Interviewer: The target is a cytoplasmic protein from Sutterellaceae, possibly just one domain of it.

Target sequence: MADLNGLNTEMDAGNLFEEKIVSDRKIGTIRVMTPVKDDGTRDESRKMIFVGEAQIMTHMGALPINFEIPAETLAEAVKGYGAAAKQGVEDTLKKLEDLREQAAHRIVTPGSEGFQVPPAQGGNGSGLVGL

Starting binder, an 89-residue minibinder: SEEAIQEIIEVAINMMEQEDDPATIIRFAKRAIKLSDSIPIEFLERLLDIAERFMDKLKDSKDEKGKKYYEILKRQYEELKELLEERRQ

Folding the sequences together gives this model.
């Protein structure tokens, strides 16, 4: 009942993470998200999440990209960093292609009313923020 | 958002210029053909250069995988050239 105008003010005690940033001071960073219980101890029933962030130089400056790295340990995330970044770019291009095809074929069936774009998806938020 | 598409394409082209795997280039070229009217001419020209580089590596391939990649890239190269010529008119 605290959800006025879509504003949710209650933190989910079952979905807490402790976060740290790990960097090689060269190619980018990894946000290491470690599940914790509300007493601050490790929640070993949930898996760690690794999110890479890199800055890629473009003609208009640095473009930050974010991508989830499929991994269970930091060492695995480091090894998989480059492949996950490439997959994130590919996923974003696929989403753009799908949106263009959807726009070309809109109003094929009844029930298509608003156009509110759902949040990013494709394996736990991998891909670029960008539309 | 045309700016967002152009930024993503630039990132992808930069990555493809450093790529060594023909399968990755083939997947990217397929999408670039579908999105070609949203891609600046300069980036299409860079993609053509990338495709030529891989065709040169693969033209004398002895295994079936390399021969298949060469034929796919050759078709993609020719299609991209046609799209680029249409854009230049």
């Amino acid at each position: 009942m605290a959800d006025l105008n879509g504003l949710n003010t209650e933190m989910d005690a079952g979905n807490l993470f402790e976060e740290k940033i790990v960097s090689d001071r060269k190619i980018g960073t990894i946000r290491v998200m470690t599940p914790v219980k509300d007493d601050g101890t490790r929640d070993e029933s949930r898996k760690m999440i690794f999110v890479g962030e890199a800055q890629i130089m473009t003609h208009m400056g640095a473009l930050p990209i974010n991508f989830e790295i499929p991994a269970e340990t930091l060492a695995e995330a480091v090894k998989g960093y480059g492949a996950a970044a490439k997959q994130g770019v590919e996923d974003t291009l696929k989403k753009l292609e799908d949106l263009r095809e959807q726009a070309a074929h809109r109003i094929v069936t009844p029930g298509s009313e608003g156009f509110q774009v759902p949040p990013a998806q494709g394996g736990n938020g991998s891909g670029l923020v960008g539309l | 958002s045309e700016e967002a598409i152009q930024e993503i394409i630039e990132v992808a082209i930069n990555m493809m210029e450093q790529e060594d795997d023909p399968a990755t280039i083939i997947r990217f070229a397929k999408r670039a053909i579908k999105l070609s009217d949203s891609i600046p001419i300069e980036f299409l020209e860079r993609l053509l250069d990338i495709a030529e580089r891989f065709m040169d590596k693969l033209k004398d391939s002895k295994d079936e995988k390399g021969k298949k990649y060469y034929e796919i890239l050759k078709r993609q190269y020719e299609e991209l050239k046609e799209l680029l010529e249409e854009r230049r008119q």

Where is the site?

Designer: It spans a helical face of the target from K86 to R100, strand residues I56, A62, L63 and I65, the loop from T58 to G61, and L128. The binder meets it mainly with its first two helices. All structures and outcomes here are computed, and none is measured.

Interviewer: In the binder's first helix, E7 rests against target L63. What is the expected affinity change for E7M?

Designer: A large predicted increase, making this the running best. M7 reaches target M60, A62 and L63, and binder E3 and I8 add contacts, though binder N14 loses a backbone hydrogen bond to the target. A flexible, nonpolar chain probably suits this greasy patch better than a charge.

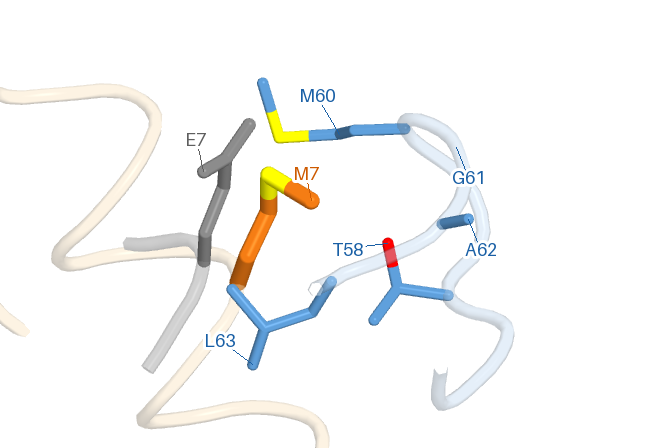
E7M near target M60, A62 and L63, with the old side chain gray, the new one orange and target residues blue. In every panel, a dashed line is a polar contact in that particular model; the text counts only contacts that most of the models share.

Interviewer: R27, in the second helix, forms a salt bridge with target E90. Does R27N make the binder less effective?

Designer: Yes, the model finds it less effective. N27 keeps no lasting target contact, probably because asparagine is short and uncharged.

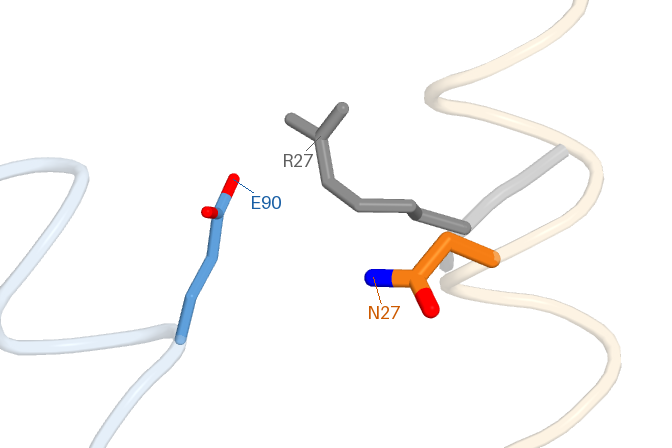
R27N beside target E90.

Interviewer: Is R27H, replacing that same bridging arginine, likely to hurt the interaction?

Designer: Yes, it is predicted to. H27 only grazes target E90. Histidine is shorter and mostly neutral, so both variants suggest a need for reach and positive charge. R27 stays.

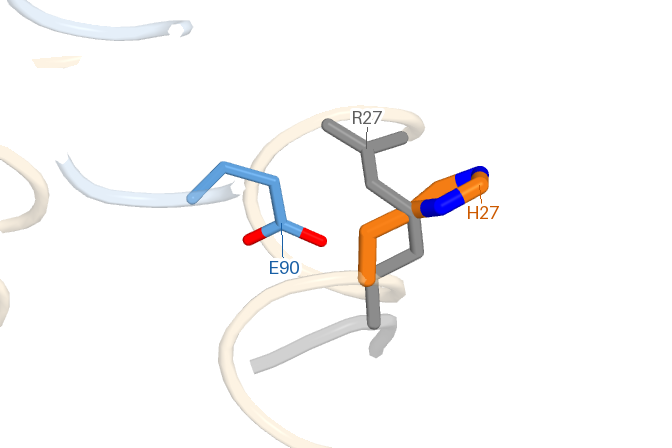
R27H beside target E90.

Interviewer: A12, in the first helix, brushes target V89 and L93, while F43, in the third, has no steady target contact. How does A12M+F43H change affinity?

Designer: The prediction leaves it about unchanged, so neither edit is kept. M12 settles against target L93 and H43 stays clear of the target. Binder F28 and L35 gain contacts, but binder K34 loses its salt bridge to target E97, so gains and losses may cancel.

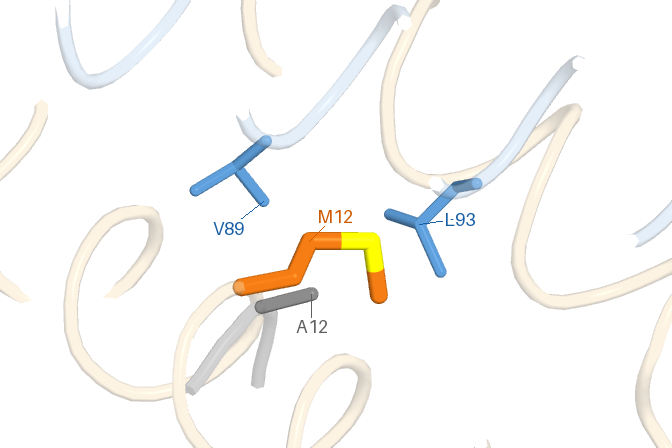
A12M near target V89 and L93.

Interviewer: M7 lies against target M60, A62 and L63, and A12 skims V89 and L93. What impact does M7I+A12F have on binding strength?

Designer: Predicted strength falls sharply. The model cannot place the binder reliably, so there are no new contacts to interpret. Branched isoleucine might fit poorly, or phenylalanine might crowd the interface, but neither can be singled out.

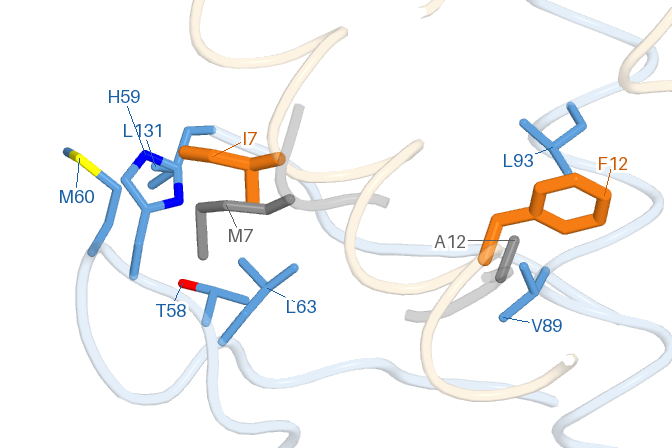
M7I+A12F with target M60, L63, V89 and L93.

Interviewer: L35, in the second helix, leans on target E97 and R100. Judge L35D: does binding drop?

Designer: Yes, modelled binding drops. D35 forms a salt bridge with target R100, but no longer rests on E97, and binder R31 loses target L93. The new charge pair probably cannot repay the lost nonpolar packing, especially with acidic E97 nearby.

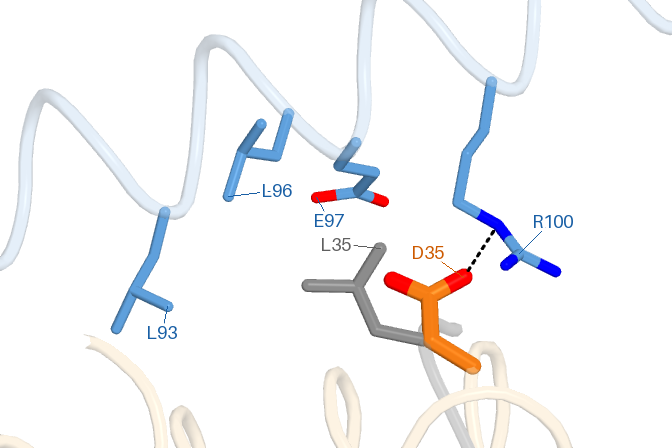
L35D near target E97 and R100.

Interviewer: On the same helix, R31 lies along target L93 and K94 and forms a salt bridge with E97. What affinity change is expected for R31W?

Designer: A predicted decrease. W31 contacts target L93 and hydrogen-bonds to its backbone, but gives up K94 and the bridge. The ring apparently cannot replace a chain that offers both packing and charge.

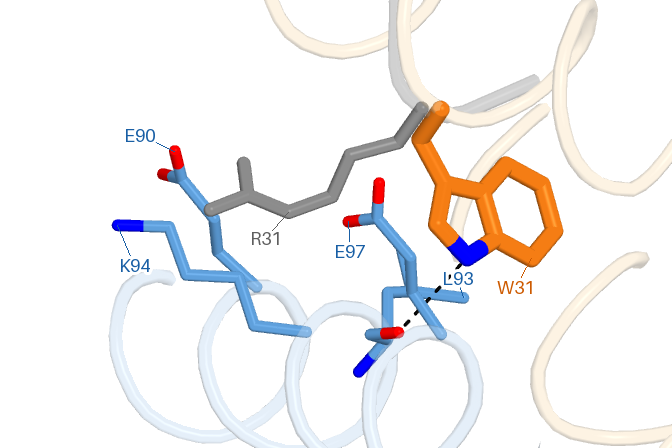
R31W with target L93, K94 and E97.

Interviewer: I5, early in the first helix, touches target L96. Does I5V render the binder less effective?

Designer: No, it is predicted to be about equally effective. V5 still touches target L96, so isoleucine's extra carbon seems dispensable. The running best keeps I5.

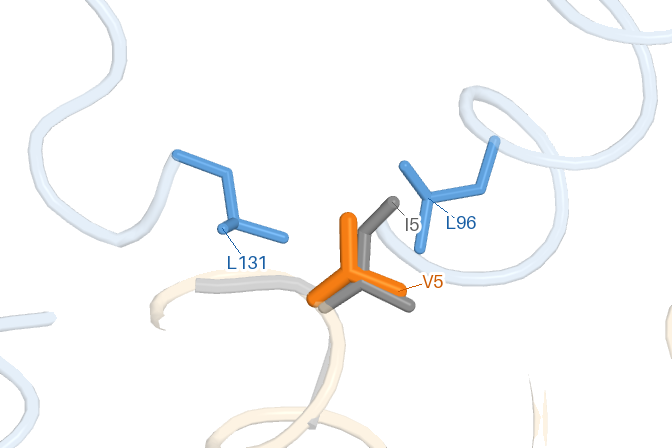
I5V near target L96 and L131.

Interviewer: M15, in the first helix, sits against target K86 and V89. Binder K57, in the third, has no steady target contact. Is M15I+K57L likely to hurt?

Designer: No, the model says it should help, and it becomes the running best. I15 holds the same partners, and L57 stays off the target. Binder R27 and F28 now press against target E90, though F28 leaves L93. Stiffer isoleucine might settle the interface, or leucine might steady the binder, but their contributions cannot be separated.

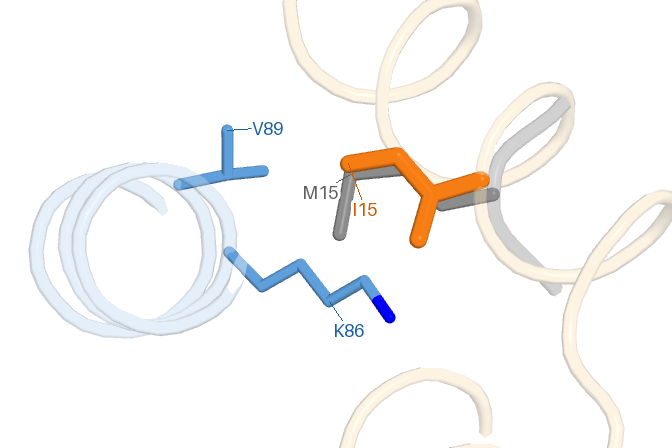
M15I with target K86 and V89.

Interviewer: D37, in the second helix, forms a salt bridge with target R100. How does D37G change affinity?

Designer: Predicted affinity stays about level, although G37 hardly reaches target R100. This bridge at the edge of the site probably contributes little. The edit is not carried forward.

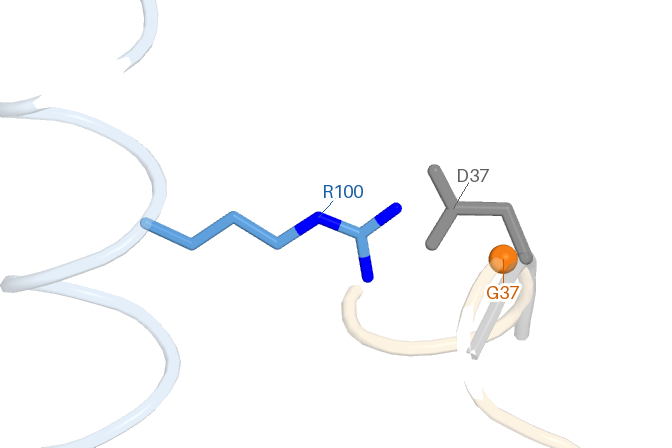
D37G beside target R100.

Interviewer: E10, in the first helix, nestles against target T58 and H59, hydrogen-bonding to both the side chain and backbone of H59. What does E10R do to binding strength?

Designer: It decreases greatly in the prediction. R10 keeps both neighbors and a hydrogen bond to H59, but loses the backbone bond, and binder V11 loses target L63. Glutamate can accept a hydrogen bond from a backbone amide, while arginine's side chain cannot, which may explain the loss.

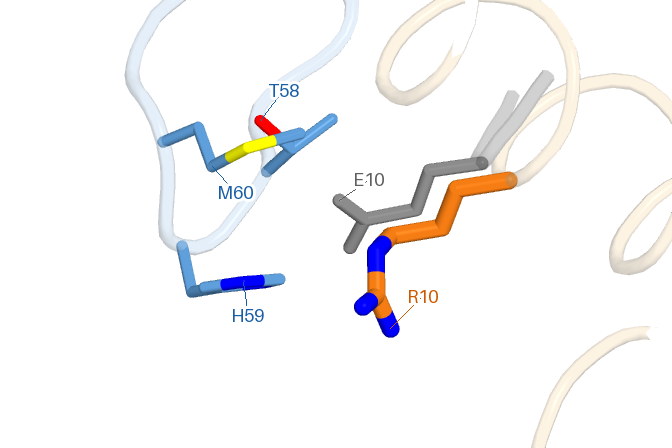
E10R with target T58, H59 and M60.

Interviewer: I15 rests on target K86 and V89. Does binding drop with I15E?

Designer: Yes, computed binding drops steeply. E15 makes only glancing contact with either, and the binder shifts. Binder E19 loses its bridge to target K86, and binder R27 and F28 lose their packing against E90. Despite the nearby lysine, this spot seems to want a nonpolar group.

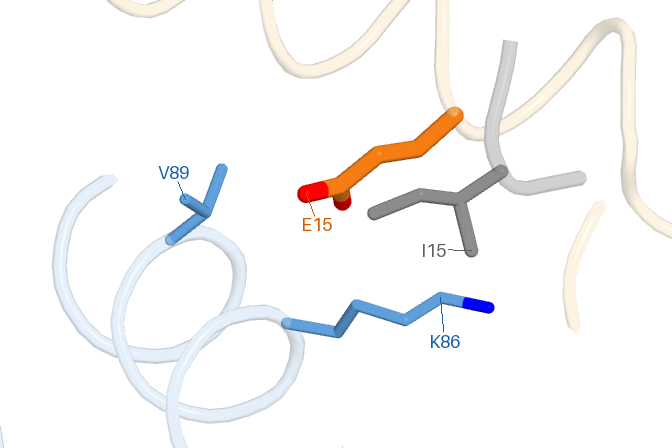
I15E near target K86 and V89.

Interviewer: E3, in the first helix, touches target M60, and E19, in the following loop, pairs with target K86. What is the expected change for E3R+E19D?

Designer: None to speak of in the model, so the running best stands. R3 keeps target M60 and adds a hydrogen bond to its backbone, while D19 preserves the salt bridge. Keeping both original interactions may be why little changes.

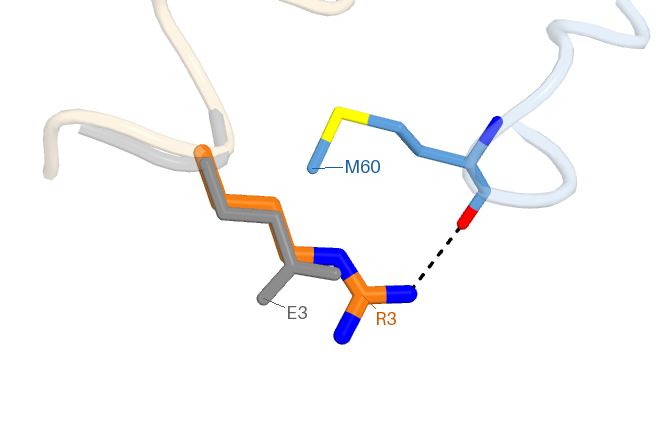
E3R beside target M60.

Interviewer: R31 lies along target L93 and K94, close to that lysine's positive charge, and bridges to E97. Does R31E make the binder less effective?

Designer: Yes, far less, by prediction. E31 still touches L93 and K94, but now puts a negative charge beside target E97, and binder S38 loses its hydrogen bond to target R100. Turning attraction into repulsion probably explains why this costs more than tryptophan does.

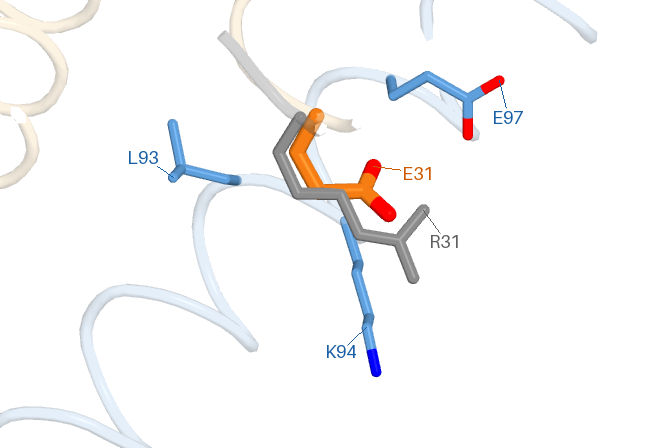
R31E with target L93, K94 and E97.

Interviewer: F43, in the third helix, has no lasting contact with the target. Is F43I likely to hurt the interaction?

Designer: Yes, the model expects it to. I43 makes no steady contact either, and binder F28 even regains target L93. The contacts do not explain this loss.

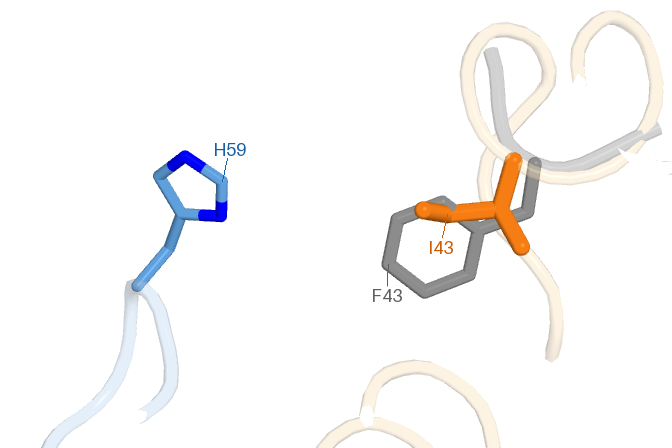
F43I with target H59.

Interviewer: Back to I15, against target K86 and V89. How does I15T change affinity?

Designer: It lowers predicted affinity a great deal. T15 keeps target K86 but loses V89, and binder S38 loses its bond to target R100. Threonine is branched like isoleucine, but smaller and polar. Together with I15E, this suggests the position needs nonpolar bulk.

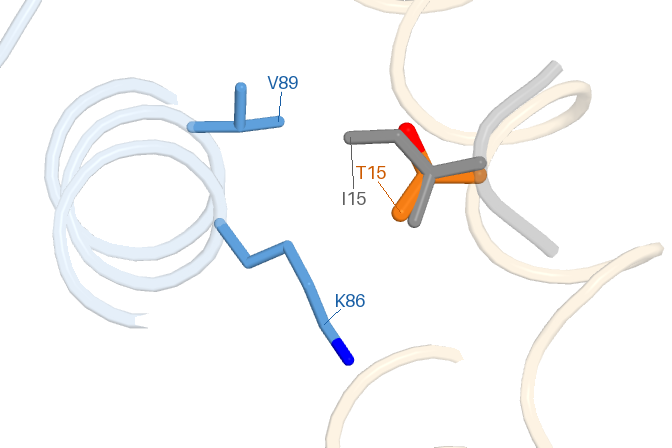
I15T near target K86 and V89.

Interviewer: I8, in the first helix, sits among target L63, V89, T92 and L93. What is the impact of I8F on binding strength?

Designer: Predicted strength increases, and this becomes the running best. F8 keeps those neighbors and also reaches target I65 and L128, though binder V11 loses target L63. The larger ring probably fills the hydrophobic pocket between strand and helix more completely.

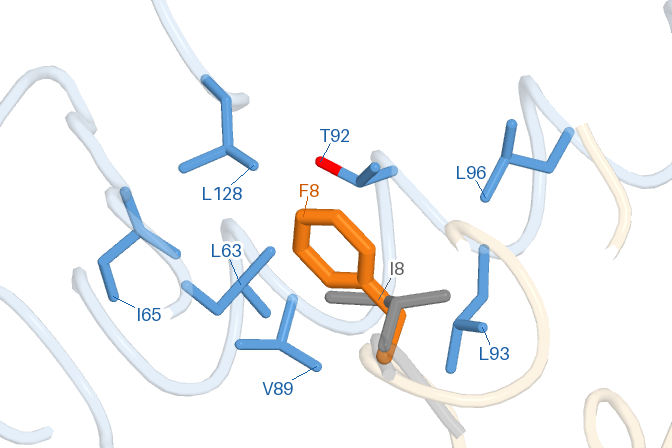
I8F among target L63, I65, V89, T92, L93 and L128.

Interviewer: M7 now touches target M60 and L63. Judge M7L: does binding drop?

Designer: Yes, it drops in the model. L7 contacts target T58 and M60 but loses L63, and binder Q6 loses target M60. New contacts elsewhere evidently do not compensate. Being nonpolar seems insufficient here, and methionine's unbranched reach probably matters.

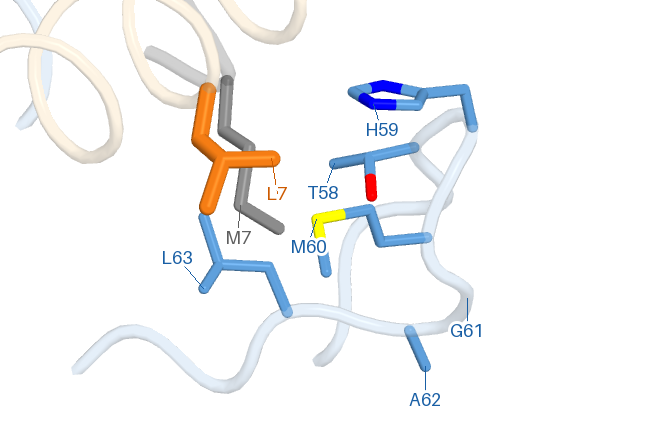
M7L near target T58, M60 and L63.

Interviewer: F28, in the second helix, covers target K86, V89, E90 and L93. What affinity change is expected for F28Q?

Designer: A predicted decrease, so F28 stays. Q28 just brushes target E90. Binder R31 gains a salt bridge to E90, while binder K34 loses packing against target E97. Glutamine probably cannot match the broad nonpolar surface of the ring.

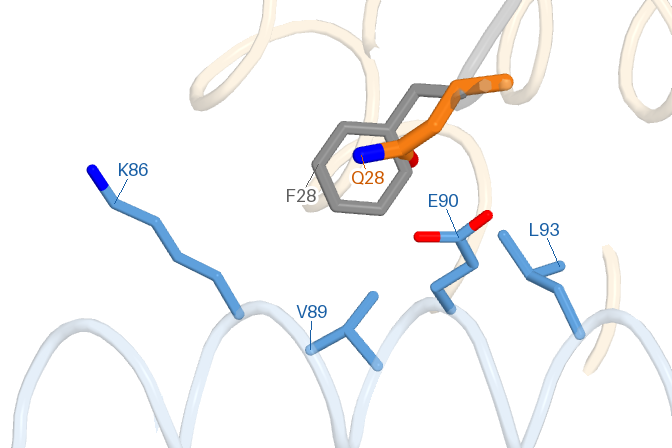
F28Q with target K86, V89, E90 and L93.

Interviewer: Which design is best overall?

Designer: The one carrying E7M+I8F+M15I+K57L. It is predicted to bind far better than the start, with a confidently modelled interface.

Final sequence: SEEAIQMFIEVAINIMEQEDDPATIIRFAKRAIKLSDSIPIEFLERLLDIAERFMDLLKDSKDEKGKKYYEILKRQYEELKELLEERRQ

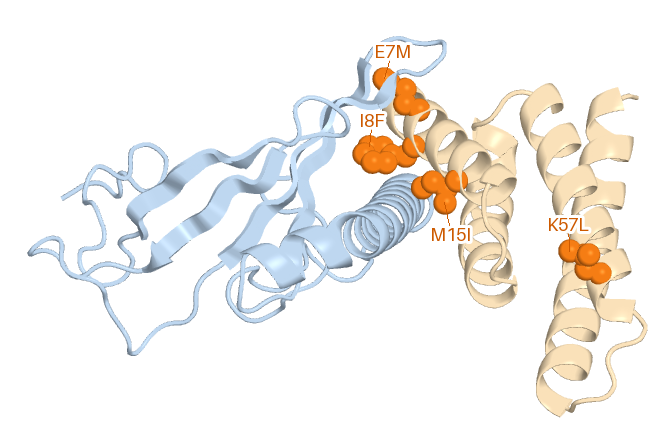
The final complex, with the target pale blue, the binder pale orange and side chains that differ from the start as orange spheres.

Interviewer: What does this target want from a binder?

Designer: The predictions favor a nonpolar center: flexible methionine at binder position 7 against target M60 and L63, phenylalanine at 8 in the pocket, nonpolar bulk at 15 by target K86 and V89, and F28 and L35 along the target helix. Around it, they favor binder E10 bonding to target H59, and arginines at 27 and 31 pairing with target E90 and E97.

Binder positions 5 and 37 appear more forgiving, as do 3 and 19 when changed together. The predictions argue against polar replacements at 15, 28 and 35, leucine at 7, isoleucine at 43, losing the positive charge at 27 or 31, and especially reversing the charge at 10 or 31.